# A Helical Minibinder Against a SET Domain Protein

The target is a SET domain-containing protein from the alga Klebsormidium nitens. Its site combines nonpolar side chains on short strands with neighboring loops rich in acidic residues.

Target sequence: MVVAVTGPERDPKYFSLHQHVELRDSRLGGMGLFATAGIKEGEVIWSDDTYNADKYLHTLPEIKSWPSERQREFMHYAYQIEEETFAGVGSLEIVRSDASNYMNHSCDPNCWFLTEDPARMLARRAMKAGEEITFDYATSETTDFRYQISGWESCLCGSKNCRGKLLGSDYQRPDVRKRYEGHFMPYVQRLIERGAAAGEEDKL

Starting binder: GEEEFDKMRELIAKAFPDNESFYKFFRRKLRRQRRLYEALKEKGLDEEAEKKMRLFLKDQYKQVMKMAKAAEEKRKKEKQ

In silico complex, binder last:
Amino acid sequence: MVVAVTGPERDPKYFSLHQHVELRDSRLGGMGLFATAGIKEGEVIWSDDTYNADKYLHTLPEIKSWPSERQREFMHYAYQIEEETFAGVGSLEIVRSDASNYMNHSCDPNCWFLTEDPARMLARRAMKAGEEITFDYATSETTDFRYQISGWESCLCGSKNCRGKLLGSDYQRPDVRKRYEGHFMPYVQRLIERGAAAGEEDKL
Amino acid sequence: GEEEFDKMRELIAKAFPDNESFYKFFRRKLRRQRRLYEALKEKGLDEEAEKKMRLFLKDQYKQVMKMAKAAEEKRKKEKQ
Repeated sequence: MVVAVTGPERDPKYFSLHQHVELRDSRLGGMGLFATAGIKEGEVIWSDDTYNADKYLHTLPEIKSWPSERQREFMHYAYQIEEETFAGVGSLEIVRSDASNYMNHSCDPNCWFLTEDPARMLARRAMKAGEEITFDYATSETTDFRYQISGWESCLCGSKNCRGKLLGSDYQRPDVRKRYEGHFMPYVQRLIERGAAAGEEDKL
Repeated sequence: GEEEFDKMRELIAKAFPDNESFYKFFRRKLRRQRRLYEALKEKGLDEEAEKKMRLFLKDQYKQVMKMAKAAEEKRKKEKQ
């Protein structure tokens, strides 16, 4: 067992997260992450390098071969790491072992990725105590199935730029691409670049 | 032992020549487990370190081979 000892008394489920981030009930149902004190723009919110559980890869065809209940349970907390491939943990008990699994979506998020490996998430803007920690799922998710199986097709984030409906193709939208330039997961960035090259090739 | 970690590192490199996401994913898991192994040995818990290593590597081998097969099948479809 590897335990990072940073700051006394911190529950290991928070080791991947900023010291001023805690798990709480979200107003939209379920759980979410919240700032407990001020956080400055650019501070590291989450790091994959310190995530507190083993993860397993499954392809979309494999997942779709499972009983429906298993599909929903796995996909609810899994995240995408490559075209049609998801990383997740084996049980709800293990999900609870790292609080970052509860980070919710917003179309006007206060956090975003830095396009690098291992992945890190930074404060996109300064935050006050009590704000829910969010990122835009379009920066890491490219399948409709993810939203459909989890029941997240309709976005309830309430932001003025809310897309209303969450789609696997959202990363292709010009406004999304401009908004998150430099802040997509690396594989999504590669898909964006691949789509641009294909579009140029089609003009010939 | 440490030799087993080196063999798994080589397997991961051979399994994912074209898939940077899978390569980096499995390499990160391997590095994390190697740090655990070294920490346990430093505490004099050699038997535990070897047991955890063997269980991890057995499971990791299965996962690497599963994903390598998936990546190869995708490559074949794209070429046909």

The 80-residue binder faces this site with its second and third helices. All structures and effects described here come from computation, and none is measured. Each mutant is compared with the template, the best design so far. Swaps and residues belong to the binder unless assigned to the target.

## The aromatic face of helix 2

The swaps F22W, R35I and K74Y are together predicted to be very harmful. In the template, Phe22 nestles among target Leu57, Ile81, Glu82 and Thr85, Arg35 grazes target Asp49, and Lys74 pairs with target Glu83. The mutant has no reliable placement, possibly because tryptophan crowds the site or charge is lost.

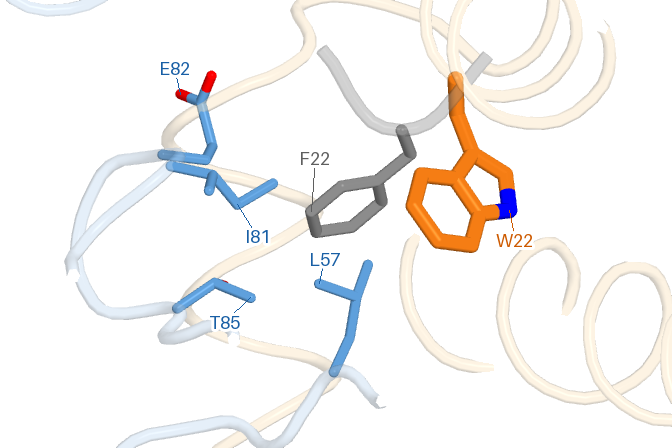
F22W overlaid on the template's pose near target Leu57, Ile81, Glu82 and Thr85, with the old side chain gray, the new one orange and target residues blue. Here and below, any dashes link polar atoms that lie close in one sampled model; the text follows the consensus of the predictions, so the two can differ.

With F25L, R35Y and A70E, predicted binding is much weaker, and no dependable pose emerges. Phe25 normally rests on target Lys55 and Leu57, a surface that leucine may cover less fully. Ala70 only brushes target Thr59.

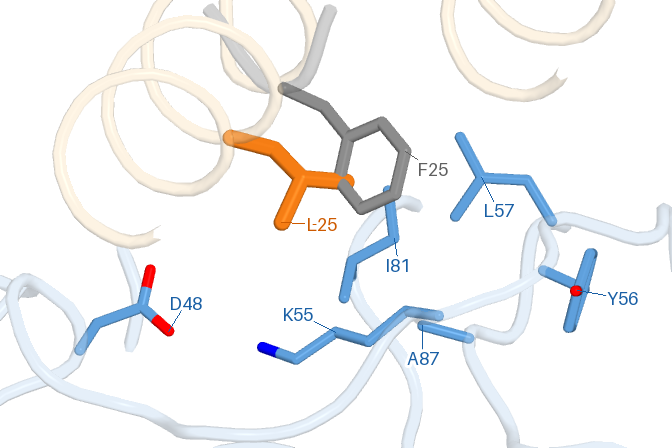
F25L beside target Lys55, Tyr56 and Leu57.

Combining F25Y, R35Y and K66L is computed to be highly unfavorable, leaving the complex uncertain. Template Lys66 hydrogen-bonds to target His58 and the backbone of target Leu57, and forms a salt bridge with target Glu62. Leucine's side chain can do none of this.

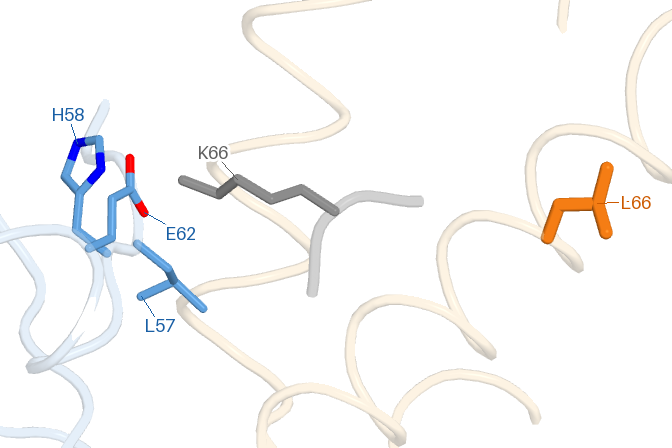
K66L overlaid on the template's pose, with target Leu57, His58 and Glu62.

A mutant carrying S21N, F25K and L36F is predicted to be strongly deleterious and cannot be placed with confidence. Ser21 hydrogen-bonds to target Glu82, Arg190 and the Ile81 backbone, where asparagine may fit poorly. Lys25 trades a ring for a charge, while Leu36 has no lasting contact to lose.

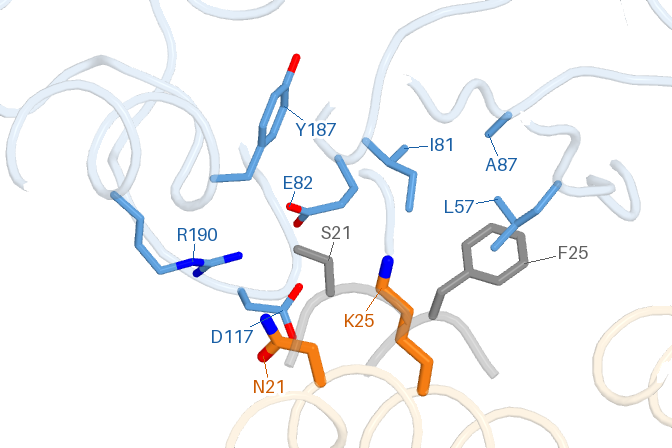
S21N and F25K overlaid on the template's pose near target Leu57, Ile81, Glu82 and Arg190.

## The periphery and the acidic loop

Together, A39E in helix 2, L45K in the following loop and Q60A in helix 3 are predicted to be helpful, and this mutant becomes the template. None of these positions touches the target steadily, before or after. Ser21 gains packing against target Ile81 and Arg28 leaves target Pro118, but the contacts offer no clear explanation.

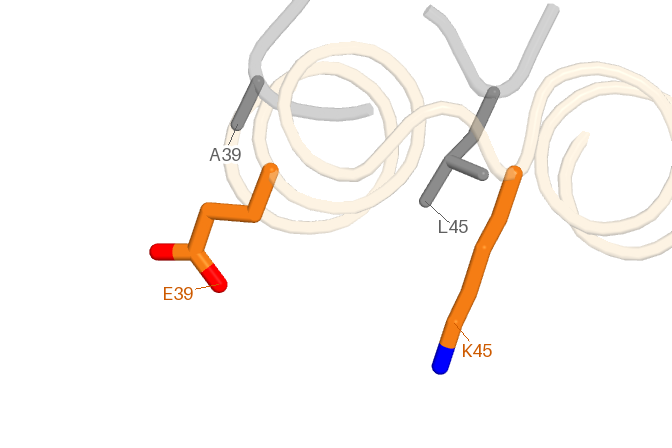
A39E and L45K, with no target residue close enough to draw.

Introducing R32L, Q33F and K62E makes predicted binding far weaker. The binder adopts a different pose: position 32 moves from target Ala53 to target Lys55 and Leu57, and the new Phe33 meets target Leu57, Glu82 and Thr85. Glu62 of the binder stays clear. The added nonpolar groups may encourage a competing arrangement.

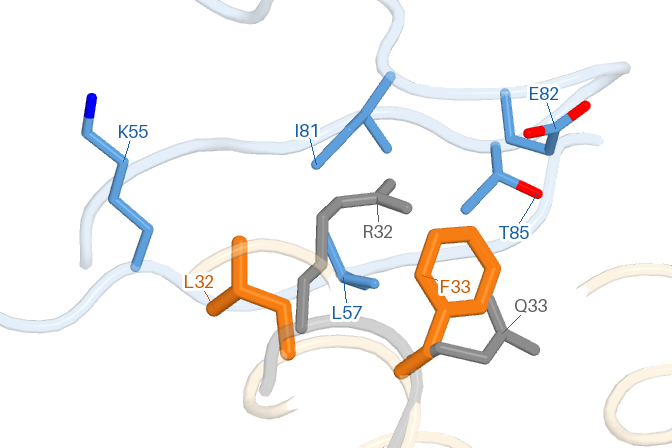
R32L and Q33F near target Lys55, Leu57, Glu82 and Thr85, with the template overlaid on the new pose.

The set F25L, F56L and K74E is predicted to be very harmful and yields no trustworthy pose. It removes the ring lying across target Lys55, Tyr56 and Leu57, and another that skims target Asp54. It also makes the partner of target Glu83 negative.

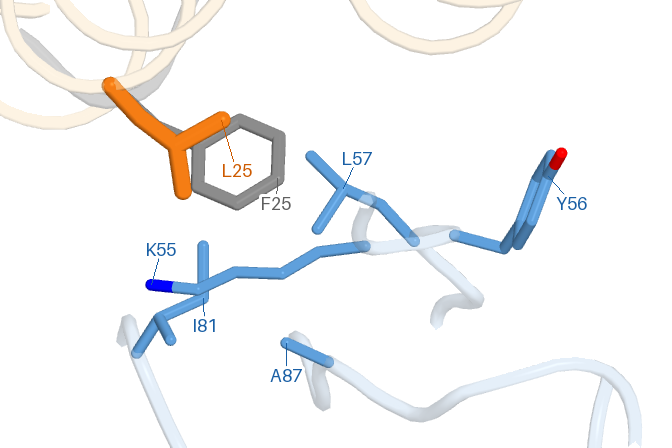
F25L with target Lys55, Tyr56, Leu57 and Ile81.

For R32L, K66R and A70R, the computed effect is strongly unfavorable, with the binder's position unresolved. Arg32 had rested on target Ala53. Arg66 preserves the charge, but its broader tip may not reproduce lysine's links to target Glu62 and the Leu57 backbone.

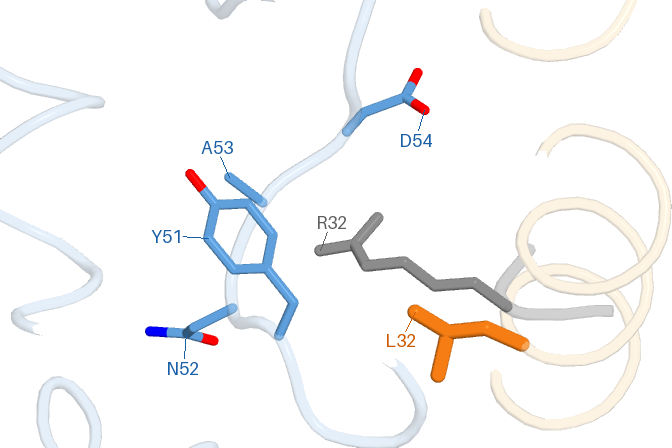
R32L overlaid on the template's pose beside target Tyr51, Ala53 and Asp54.

The swaps R28K, K29E and K74R are predicted to be deleterious. Lys28 still touches target Asp48 but lacks arginine's salt bridge. Glu29 replaces a salt bridge to target Asp54 with like charges at close range, while Arg74 pairs with target Glu82 but approaches target Arg190. Repulsion plausibly outweighs new links elsewhere, including one from Arg32 to target Asp54.

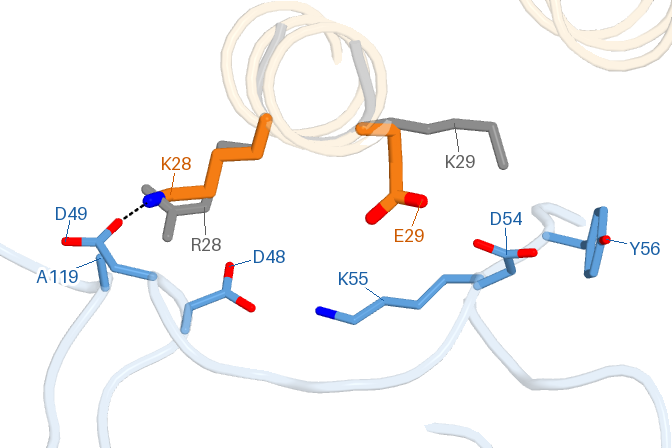
R28K and K29E near target Asp48, Asp54 and Lys55.

With F25W, R28H and R32M, predicted binding is much weaker and the binder shifts. Trp25 keeps target Leu57 but exchanges target Lys55 and Tyr56 for Ile81 and Ala87. His28 loses the salt bridge to target Asp48, and Met32 settles against target Asp49. Ser21 lets go of target Ile81, suggesting that the altered fit spreads along the helix.

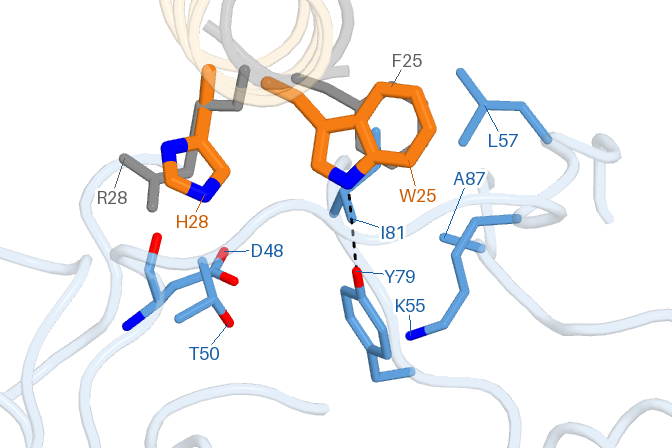
F25W and R28H among target Asp48, Leu57, Ile81 and Ala87.

## Around the Leu57 strand

The combination F22Y, K29N and A68K is predicted to be neutral, so the template stays. Tyr22 keeps phenylalanine's packing and adds a hydrogen bond to target Thr85. Asn29 retains the bond to the target Lys55 backbone but gives up the salt bridge to target Asp54, which Arg32 takes over. Lys68 makes no steady contact. Gains and losses may cancel.

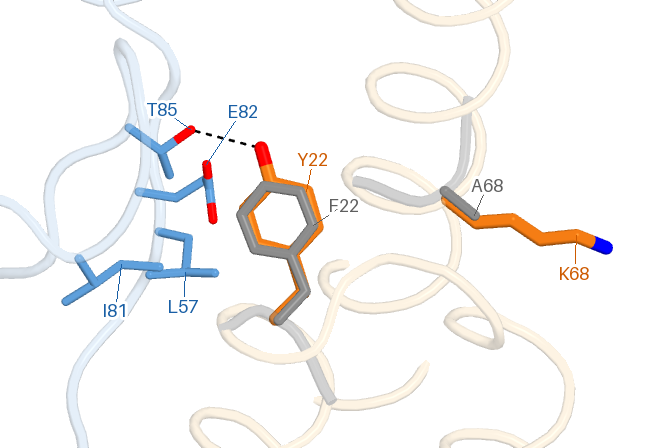
F22Y and A68K, with target Leu57, Ile81, Glu82 and Thr85.

Joining F22Y with K29V and Q63N is computed to be favorable, and all three are carried into a new template. Tyr22 again bonds to target Thr85, while Val29 only grazes target Lys55. The shorter Asn63 keeps glutamine's contacts with target Tyr56 and the Leu57 backbone. Nearby, Phe25 gains target Ala87, Arg32 leans on target Tyr51, and Gln33 bonds to target Asp54. Since the previous mutant also has Tyr22, its hydroxyl alone seems insufficient to explain the gain.

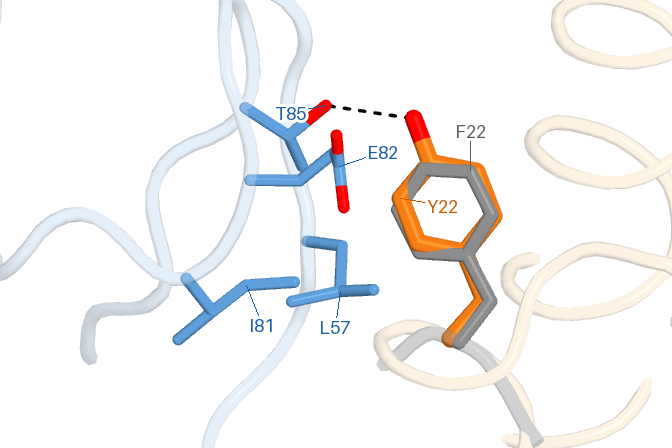
F22Y among target Leu57, Ile81, Glu82 and Thr85.

## The Tyr51 loop and the strand edges

Applied to this template, R32L, Y61H and N63Q are predicted to be very harmful. Position 32 leaves target Tyr51 for Asp49, and Gln33 loses its bond to target Asp54. Gln63 matches asparagine's contacts, and position 61 remains out of touch. Leucine is probably a poor partner for this acidic loop.

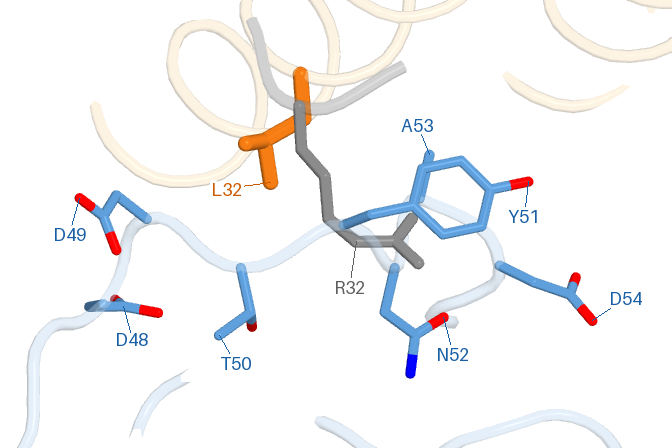
R32L beside target Asp49, Tyr51 and Asp54.

With R32L, Q33F and L36V, predicted binding is far weaker. Leu32 lies against target Thr50 and Tyr51, and Val36 also reaches that tyrosine. Phe33, however, forfeits the hydrogen bond to target Asp54, and Glu78 nears the like-charged target Glu83. Extra nonpolar contact apparently cannot replace the polar groups.

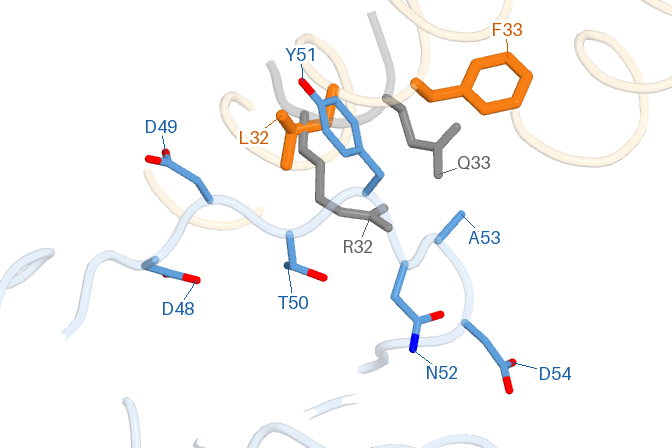
R32L and Q33F near target Thr50, Tyr51 and Asp54.

The trio E4G, L55E and N63Q is computed to be unfavorable. Binder positions 4 and 55 stay off the target, and Gln63 preserves the contacts with target Tyr56 and Leu57, so the interface shows no cause. Glycine in helix 1 or a new charge in helix 3 might unsettle the fold.

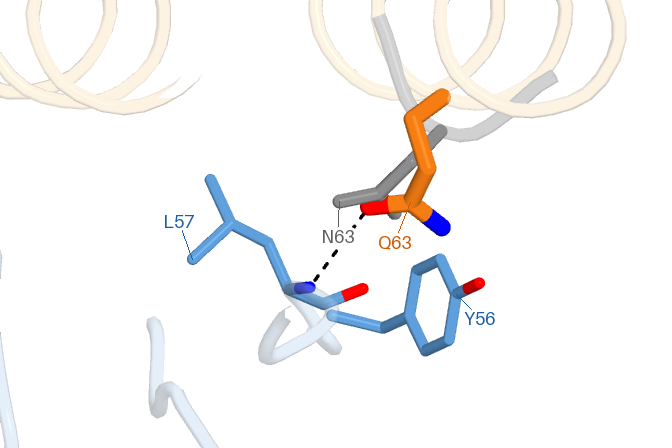
N63Q beside target Tyr56 and Leu57.

Making S21P, R28P and F56Y is predicted to be severely deleterious, and no convincing complex forms. The swaps remove Ser21's hydrogen bonds and Arg28's salt bridge to target Asp48, and alter the ring touching target Asp54. Two prolines may also distort helix 2.

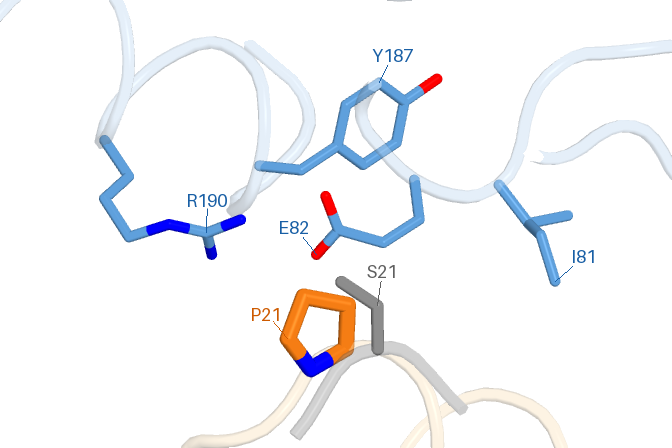
S21P near target Ile81, Glu82 and Arg190.

For R32I, F56H and N63H, predicted binding is much weaker. Ile32 meets target Ala53 instead of Tyr51, His56 loses touch with target Asp54, and His63 keeps target Tyr56 but drops the bond to the Leu57 backbone. Gln33 also releases target Asp54, so several losses probably add up.

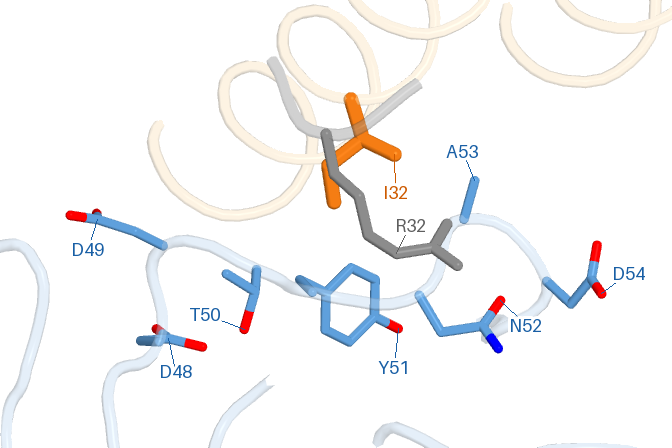
R32I beside target Tyr51, Ala53 and Asp54.

The swaps N19Q, R32H and F56E are predicted to be harmful. His32 stays on target Tyr51 but is likely mostly uncharged. Gln19 loses a faint contact with target Glu82, and Glu56 no longer touches target Asp54, which may repel it. Arg28 gains a hydrogen bond to target Tyr79, while Ser21 loses one to target Glu82.

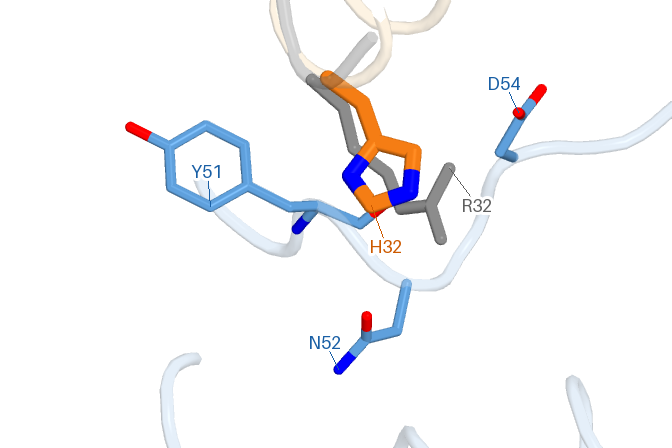
R32H near target Tyr51, Asn52 and Asp54, with the template overlaid on the new pose.

## The assembled interface

The best design carries F22Y, K29V, A39E, L45K, Q60A and Q63N. Its interface is modelled with confidence, and its predicted binding is far stronger than that of the starting binder.

Final binder: GEEEFDKMRELIAKAFPDNESYYKFFRRVLRRQRRLYEELKEKGKDEEAEKKMRLFLKDAYKNVMKMAKAAEEKRKKEKQ

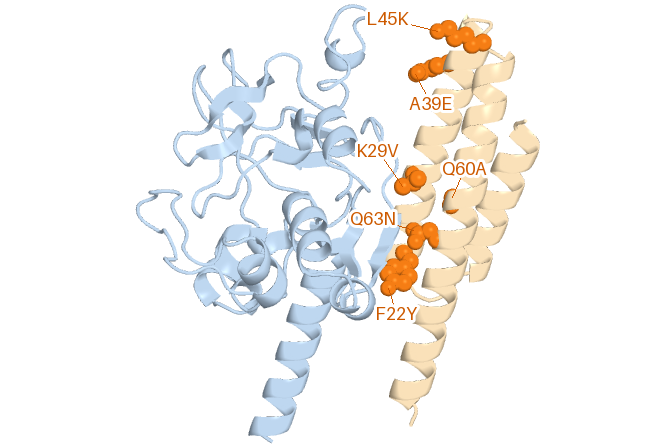
The whole final complex, with the target pale blue, the binder pale orange and side chains that differ from the start as orange spheres.

Because the swaps come in groups, the preferences of single positions are inferences. The predictions favor a nonpolar center around target Leu57, covered by tyrosine or phenylalanine at 22, Phe25, Phe26 and Met67. Every mutant that replaces Phe25 fares much worse.

Around this center they favor specific polar partners: a small serine at 21 for target Ile81, Glu82 and Arg190, asparagine at 63 for the target Leu57 backbone, and lysine at 66 for target His58 and Glu62. The acidic loop is best met by Arg28, Arg31, Arg32 and Arg35, with Gln33 and Phe56 at target Asp54. Position 29 can do without its positive charge and accepts valine.

The predictions argue against tryptophan at 22 or 25, nonpolar replacements for Arg32, proline in helix 2, and negative charges facing the target's aspartates.